# Changing a nanobody against a C-C motif chemokine 17-like protein

The target was the C-C motif chemokine 17-like protein from Unidentata.

Target sequence: MASLKTTLLMALILAVFYQQIEATCVTCPKECCFDVKKGLPIPRRNLDFYYKTSSECHLKAVVLVNKKGIPICANPQMSWVKKAMTVLPHKMNSS

Starting nanobody, numbered sequentially along its chain: QVQLQESGGGLVQAGGSLRLTCALSERNYRIYAVGWFRQPPGKEREFVASLDVYDGDTHYTDSVKGRFTISRDNAENTLYLQMNSLKTEDTAVYYCAATASPRDSGDLDTEYWGQGTQVTVSS

The two are predicted to dock like this:
């Protein structure tokens, strides 16, 4: 017997499953960072969001995207980068 | 053009203090951030401290927190690094740096560097 509660539970399960598929990169771009920013920290007000490079990349980097849409490779071990990651939206790469 | 000139380096005993000065000179540029880097003997240049010109936000590398203080004098367009409780590991060439762009540009990644000043900390 398909009750309203059973239908709502199935919809919630499908929504969670759908969200997990979107959060997981099925085919990630092979765009890896070759190096990381070595200079002065970027003011957080000039940054929009961040994402992590593919786990297949040798260099484990974070990409900070500035307000102009320019991607900047950064070292996640730097304190200013860690601080930026606490306040910026994290975007999962999907393609 | 942006020009940076460091001064105040020298020889100092461990436990001592030293104040580095960086004179900034610019025409037709806007400065967004300023800071200090250092290059220890035989090592790559490393970040020390930075100051955001707009809101005054500061960052320090962990090894200098509580000992070094970055500050700026807007009237003299001068950047300072106060170095207290100096250790032999602080021996390096110290560079000041600035992030700047021309008036009509939005390039925030252009960095300008001084020539460096030697700091030597003896035991």

All structures and effects on binding came from computation, and none was measured.

1. The first change was D57->E in the binder's CDR2, where the aspartate formed salt bridges with target R44 and K83. The design ranked about level with the start, which remained the running best. Glutamate made the same bridges, so its extra reach apparently added little.

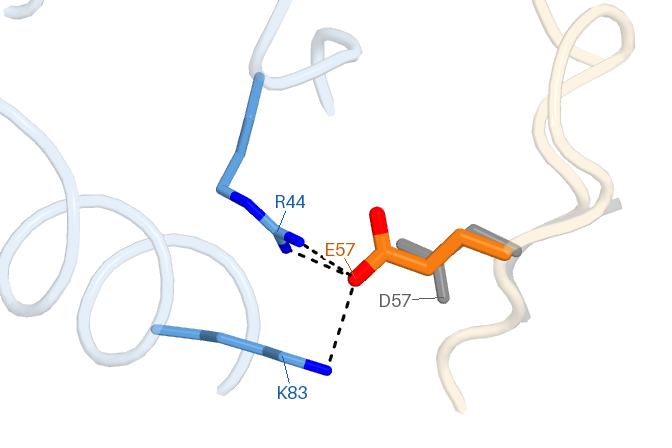
D57->E beside target R44 and K83, with the old side chain in gray, the new one in orange and target residues in blue. Here and below, any dashes link polar atoms that lie close in one sampled model; some don't hold up in repeat predictions, and the text doesn't count them.

2. This design combined A33->Y in CDR1 with D109->Y in CDR3. The alanine grazed target L40, and the aspartate grazed target K37 and I72. The pair ranked lower and was dropped. The complex could not be modelled reliably, so no contacts explained the loss, and neither tyrosine could be singled out.

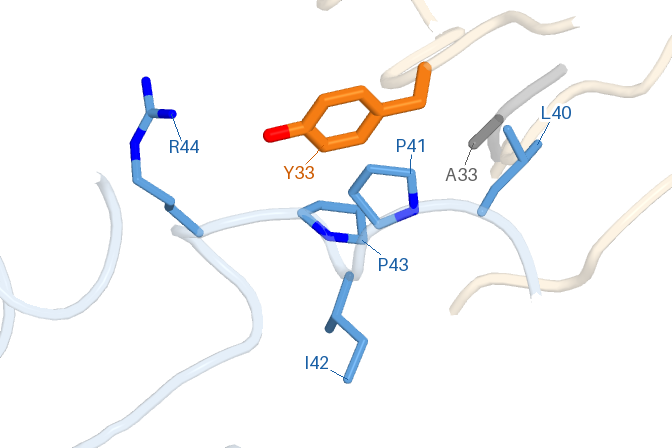
A33->Y with target L40, P41, I42, P43 and R44.

3. Y54->E replaced a CDR2 tyrosine that lay against target R45. Predicted binding was essentially unchanged, and the start was retained. The glutamate still rested on R45 and added a salt bridge, which perhaps only made up for losing the aromatic ring.

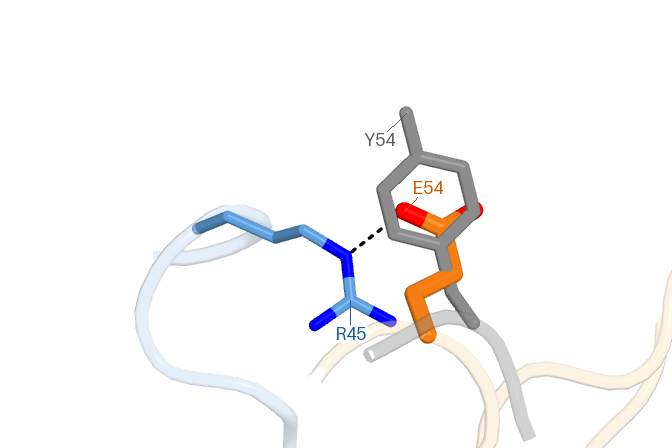
Y54->E beside target R45.

4. Y32->D in CDR1, Y54->E in CDR2 and T99->S in CDR3 came together. Binder Y32 brushed target R45, Y54 lay against it, and T99 brushed target L40. This design ranked higher and became the running best. Both new acids formed salt bridges with R45, and D32 added a backbone hydrogen bond to it. S99 remained marginal, while binder L108 settled against target K68 and I70. Surrounding the arginine with negative charge plausibly helped, although Y54->E alone had been neutral and no single change could be credited.

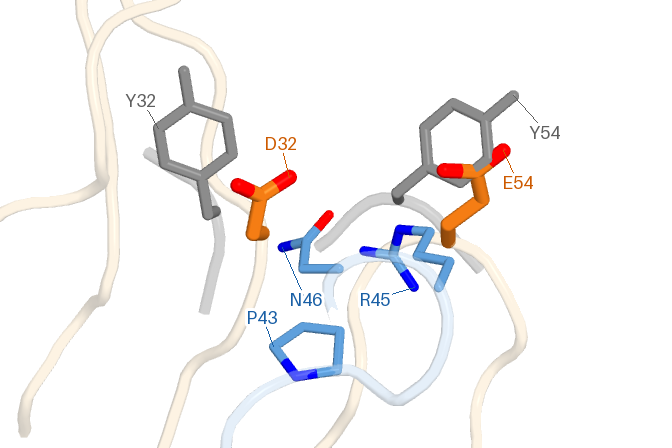
Y32->D and Y54->E with target P43, R45 and N46.

5. Next came D32->N and G35->Y in CDR1, with D57->Y. Binder D32 bonded to target R45, G35 grazed target L40, and D57 bridged to target R44 and K83. The result was predicted to bind more weakly and was set aside. N32 touched target P43, Y57 leaned on K83, and Y35 met target L40 and P41, hydrogen bonding to the proline's backbone. However, the salt bridges from binder positions 32, 52, 54 and 57 disappeared, and binder R30 approached the like-charged R45. The electrostatic cost probably outweighed the added packing.

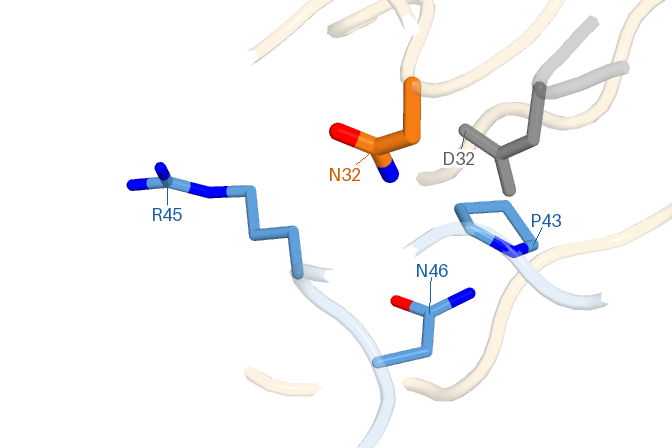
D32->N with target P43, R45 and N46.

6. A33->M lengthened a CDR1 side chain that only just reached target L40 and P41. Predicted to bind more tightly, this design took over as the running best. Methionine packed against target L40, P41 and P43. As the only change, it accounted for the gain, probably because its flexible, nonpolar chain filled space that alanine had left along this hydrophobic loop.

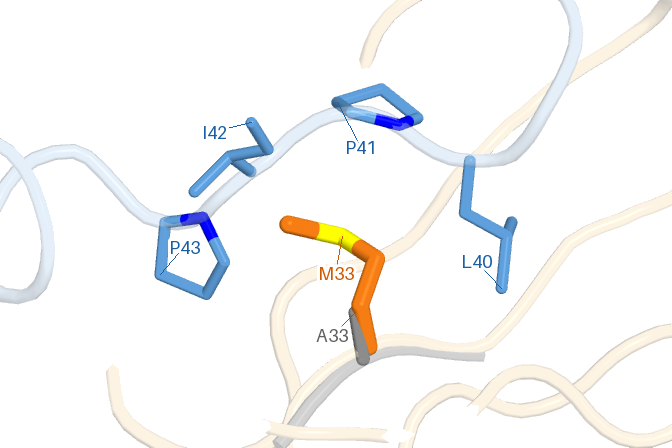
A33->M with target L40, P41, I42 and P43.

7. V34->L in CDR1 accompanied G106->D and E111->D in CDR3. Binder V34 skimmed target L40, and G106 made a backbone hydrogen bond to target K68. Binder E111 formed a salt bridge with target K37, lay against G39 and hydrogen bonded to the L40 backbone. The ranking hardly moved, so design 6 stayed. L34 and D106 behaved like their predecessors, while the shorter D111 kept only the bond to L40. Closer contact between binder S99 and L40 may have offset the losses.

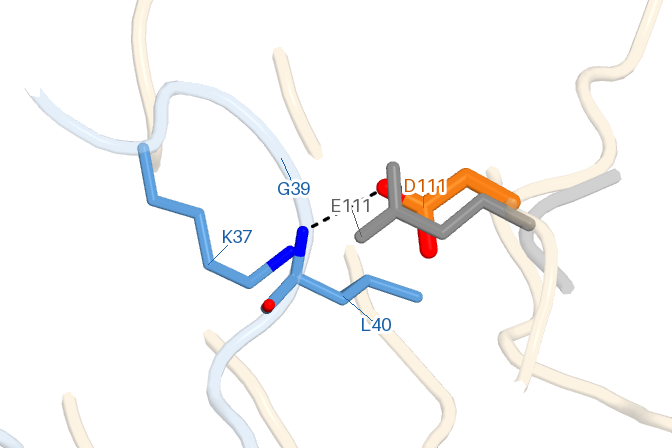
E111->D with target K37, G39 and L40.

8. A98->L enlarged a CDR3 residue at the fringe of target L40. It ranked about the same as the running best and was not kept. Leucine made no more contact than alanine, suggesting that the added bulk was not directed at the target.

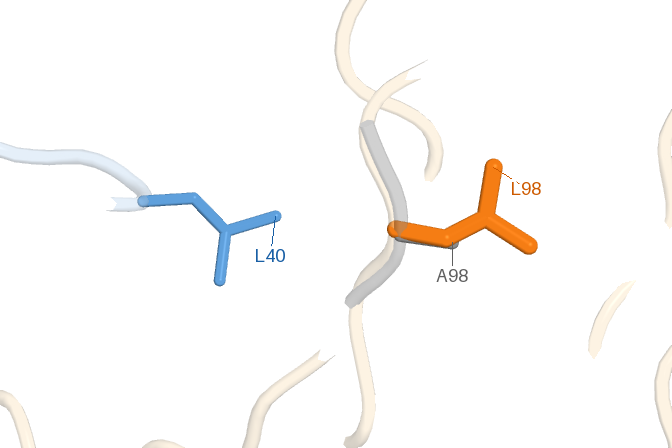
A98->L near target L40.

9. This design carried E54->Y, L108->E and E111->D. Binder E54 paired with target R45, L108 in CDR3 rested on target K68, and E111 engaged target K37, G39 and L40. Predicted binding was similar, leaving the running best in place. E108 gained a salt bridge to K68, a hydrogen bond to target N66 and contact with target I70. Y54 still touched R45, but binder positions 32 and 54 lost their bridges to it, and D111 lost G39. The gains and losses may have cancelled.

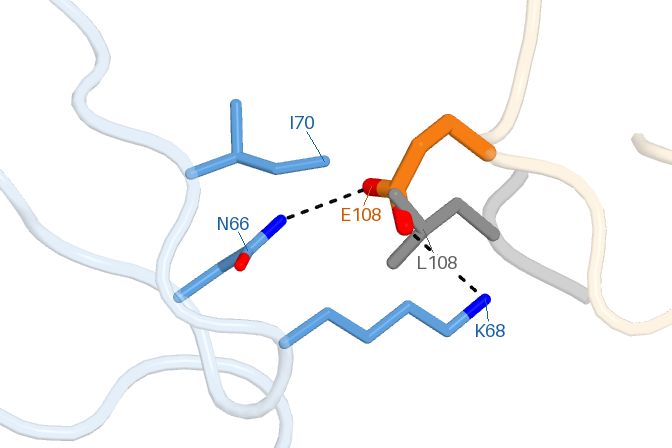
L108->E with target N66, K68 and I70.

10. L108->E and E111->D were then made with E54 intact, again replacing the leucine on target K68 and the glutamate at target K37, G39 and L40. This too ranked level with design 6 and was not adopted. E108 repeated its new contacts, but D111 held only the L40 backbone, and binder D32 lost its bridge to target R45. The design seemed to trade interactions in one region for those in another.

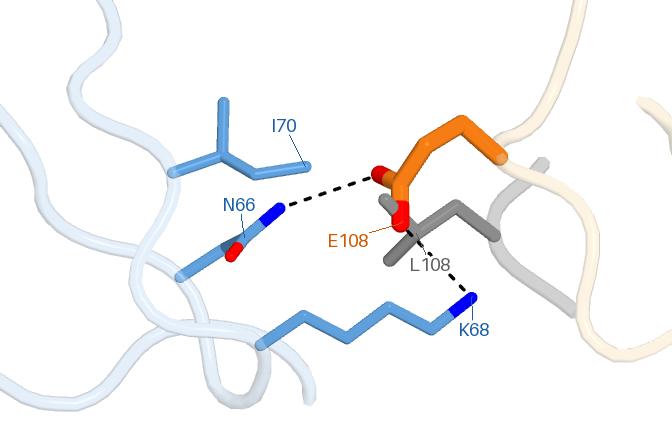
L108->E beside target N66, K68 and I70.

11. V34->L was tried alone, at a binder position that scarcely reached target L40. No clear difference in binding was predicted, and valine stayed. Leucine was equally peripheral, which probably explained the indifference.

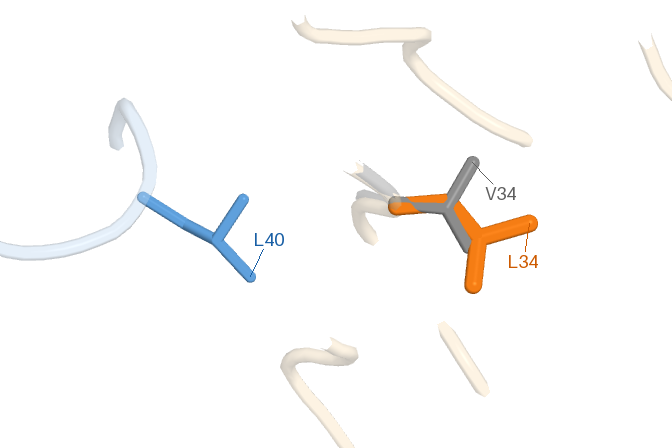
V34->L near target L40.

12. D107->E lengthened a CDR3 acid in glancing contact with target K68. The design ranked alongside the running best without replacing it. Glutamate found no stable partner on the target, suggesting that a nearby opposite charge was not enough to make a useful pair.

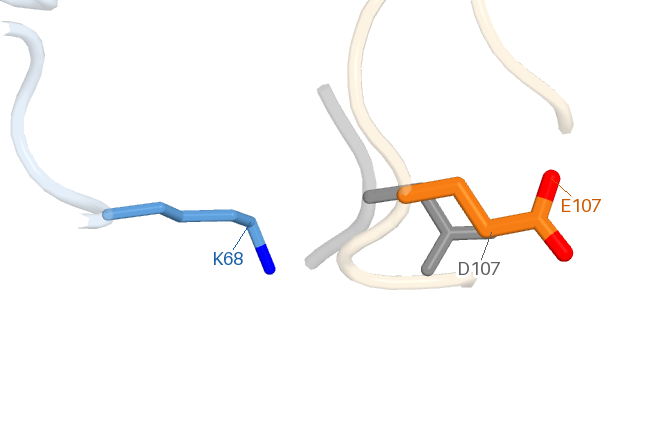
D107->E near target K68.

13. L108->K put a positive charge where the binder's leucine rested on target K68. The ranking was about the same, and leucine was retained. The new lysine only grazed K68, and binder D32 lost its bridge to target R45. Since leucine, glutamate and lysine all appeared in similarly ranked designs, position 108 seemed permissive.

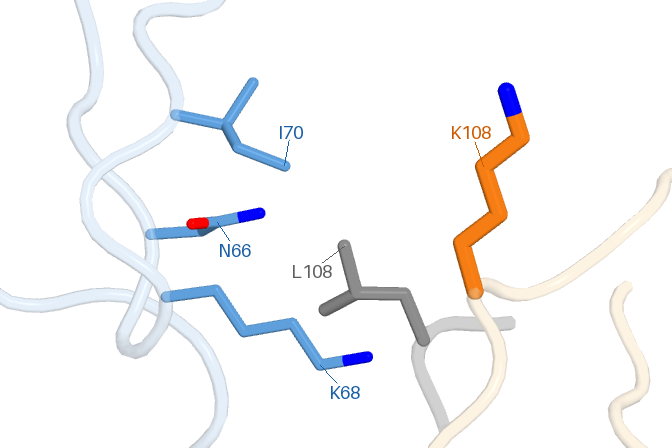
L108->K with target N66, K68 and I70.

14. D52->Q in CDR2 was combined with A98->N and S99->L in CDR3. The aspartate formed a salt bridge with target R45, while the other two brushed target L40. This design ranked far lower and was discarded. Q52 exchanged the bridge for a hydrogen bond to the target R44 backbone, and binder R30 came near the like-charged R45. N98 stayed marginal. L99 packed against target L40 and P43, and binder D55 bridged to R44, without rescuing the design. Removing the charge at 52 was a plausible cause, but either CDR3 change could also have disturbed the binder's shape.

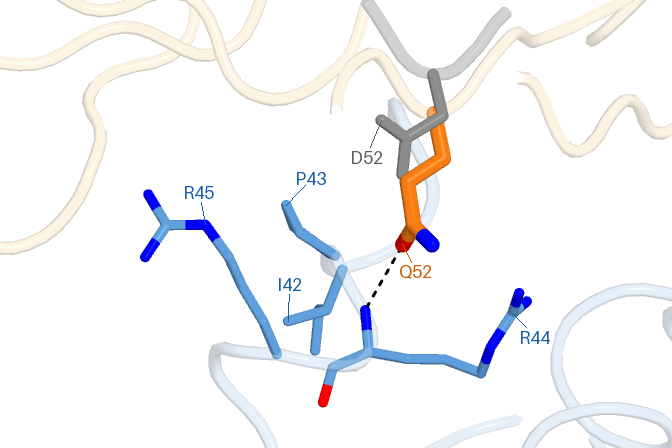
D52->Q with target I42, P43, R44 and R45.

15. G35->A and E54->R altered a glycine that skimmed target L40 and a glutamate paired with target R45. Predicted binding held roughly steady, and neither change was carried forward. A35 and binder E111 now packed against L40, while R54 lay against R45 despite their like charges. Either the extra packing offset the repulsion, or the charge at 54 mattered little, as design 3 had suggested.

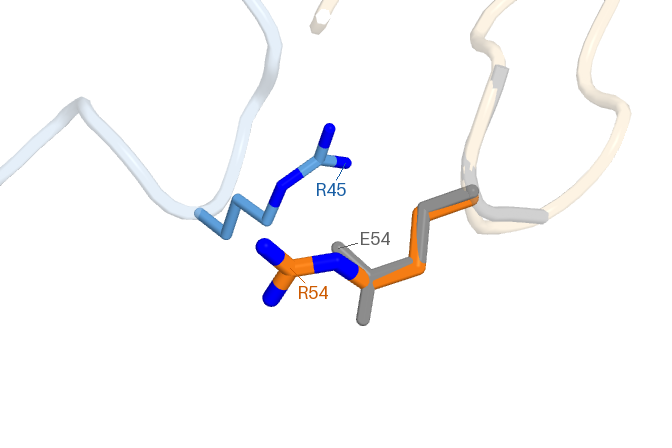
E54->R beside target R45.

16. D32->W and E111->D replaced the aspartate bridging to target R45 and the glutamate at target K37, G39 and L40. The design was predicted to bind more weakly, so design 6 remained. Tryptophan lay against target P43 and N46 but could not form the salt bridge, although binder D55 picked one up with R45. D111 lost G39, binder H59 lost a hydrogen bond to target S79, and binder L108 left target K68. Because E111->D had appeared in neutral designs, suspicion fell on the bulky tryptophan, though it was never tested alone.

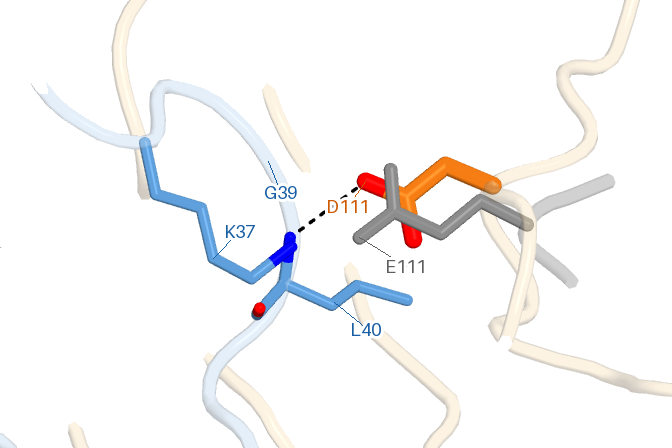
E111->D beside target K37, G39 and L40.

17. D52->E extended a CDR2 acid that bridged to target R45. It ranked on a par with the running best and was not kept. E52 switched to target R44, with a salt bridge, packing and a hydrogen bond to its backbone, and binder D55 also paired with R44. Meanwhile binder E54 lost R45, and G106 lost its bond to target K68. The longer acid apparently rearranged the charge network without improving it.

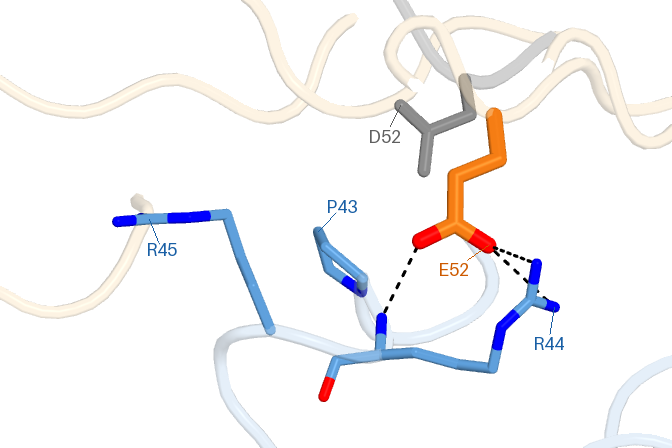
D52->E with target P43, R44 and R45.

18. D57->E was paired with G106->D. In the running best, binder D57 no longer had a stable target contact, and G106 made a backbone hydrogen bond to target K68. The combination ranked higher and became the new running best. E57 formed a salt bridge with target R44, while D106 preserved the backbone bond. Extra reach may have mattered here because, unlike in design 1, the aspartate was not already bridging. An acid near K68 could also have helped, so the credit could not be divided.

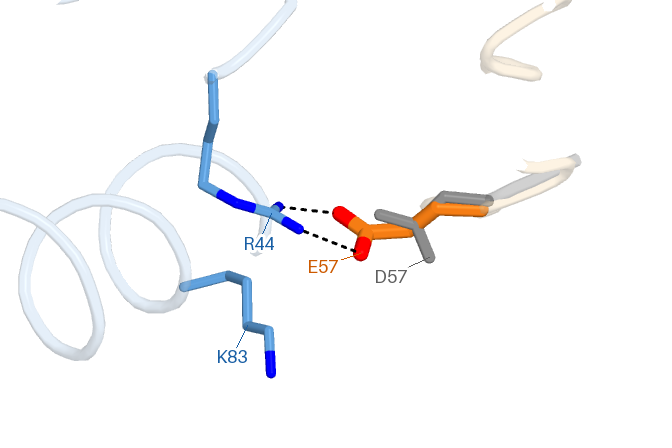
D57->E with target R44 and K83.

19. M33->P replaced the methionine lying across target L40, P41 and P43. The design ranked lower, and methionine stayed. Proline kept L40 and P43 but lost P41. Binder D52 also lost its bridge to target R45 and H59 its hold on target S79, although E57 gained a bridge to target K83. The short, rigid ring probably covered the loop less well and may have shifted neighbouring residues.

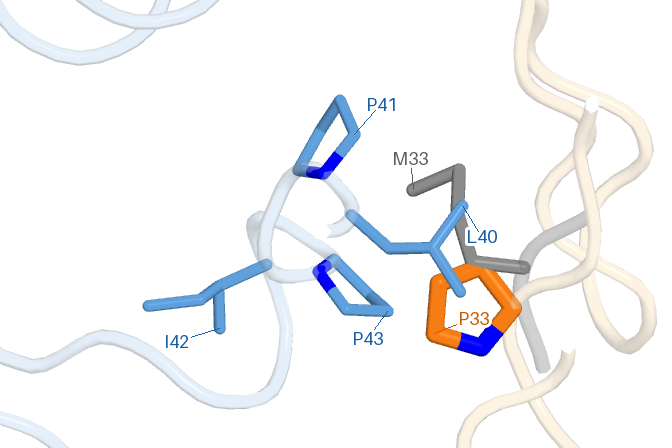
M33->P with target L40, P41, I42 and P43.

Design 18 was the best overall, carrying Y32->D, A33->M, Y54->E, D57->E, T99->S and G106->D. It ranked far higher than the start, and its interface was predicted with confidence.

Final sequence: QVQLQESGGGLVQAGGSLRLTCALSERNYRIDMVGWFRQPPGKEREFVASLDVEDGETHYTDSVKGRFTISRDNAENTLYLQMNSLKTEDTAVYYCAASASPRDSDDLDTEYWGQGTQVTVSS

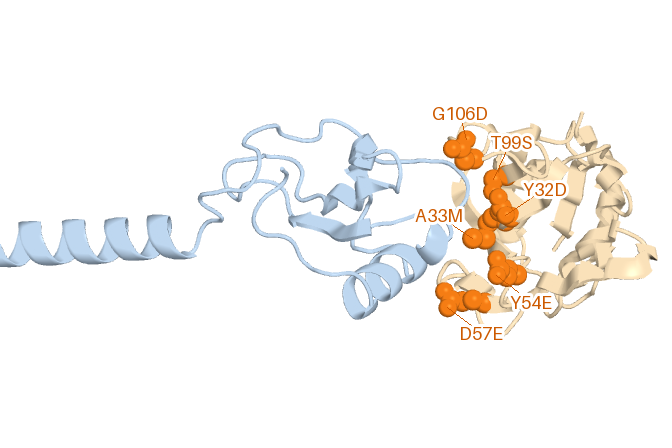
The final complex, with the target in pale blue, the binder in pale orange and side chains that differ from the start as orange spheres.

The predictions favored a binder that covered the target's hydrophobic loop and offered acids to the basic residues around it. The clearest preference was for a long, flexible, nonpolar side chain at binder position 33, where methionine spanned target L40, P41 and P43 and outranked both alanine and proline. Binder F37, F47, S50 and A97 completed the cover around target G39 to P41, and H59 met the target helix at S79, W80 and K83, although none of these was varied.

Near target R44 and R45, the favored designs carried acids at binder positions 32, 52 and 57. Either acid served at 52, the best design had glutamate at 57, and position 54 was more tolerant. In CDR3, either acid at 111 held the target L40 backbone, and position 106 kept its backbone bond to target K68 as glycine or aspartate. Modest enlargement at binder positions 34, 98 and 107 brought no predicted benefit. The predictions argued against proline at 33, the tyrosine pair at 33 and 109, and combinations that replaced the acids at 32, 52 or 57 with neutral residues while adding bulk, even when that bulk made new contacts.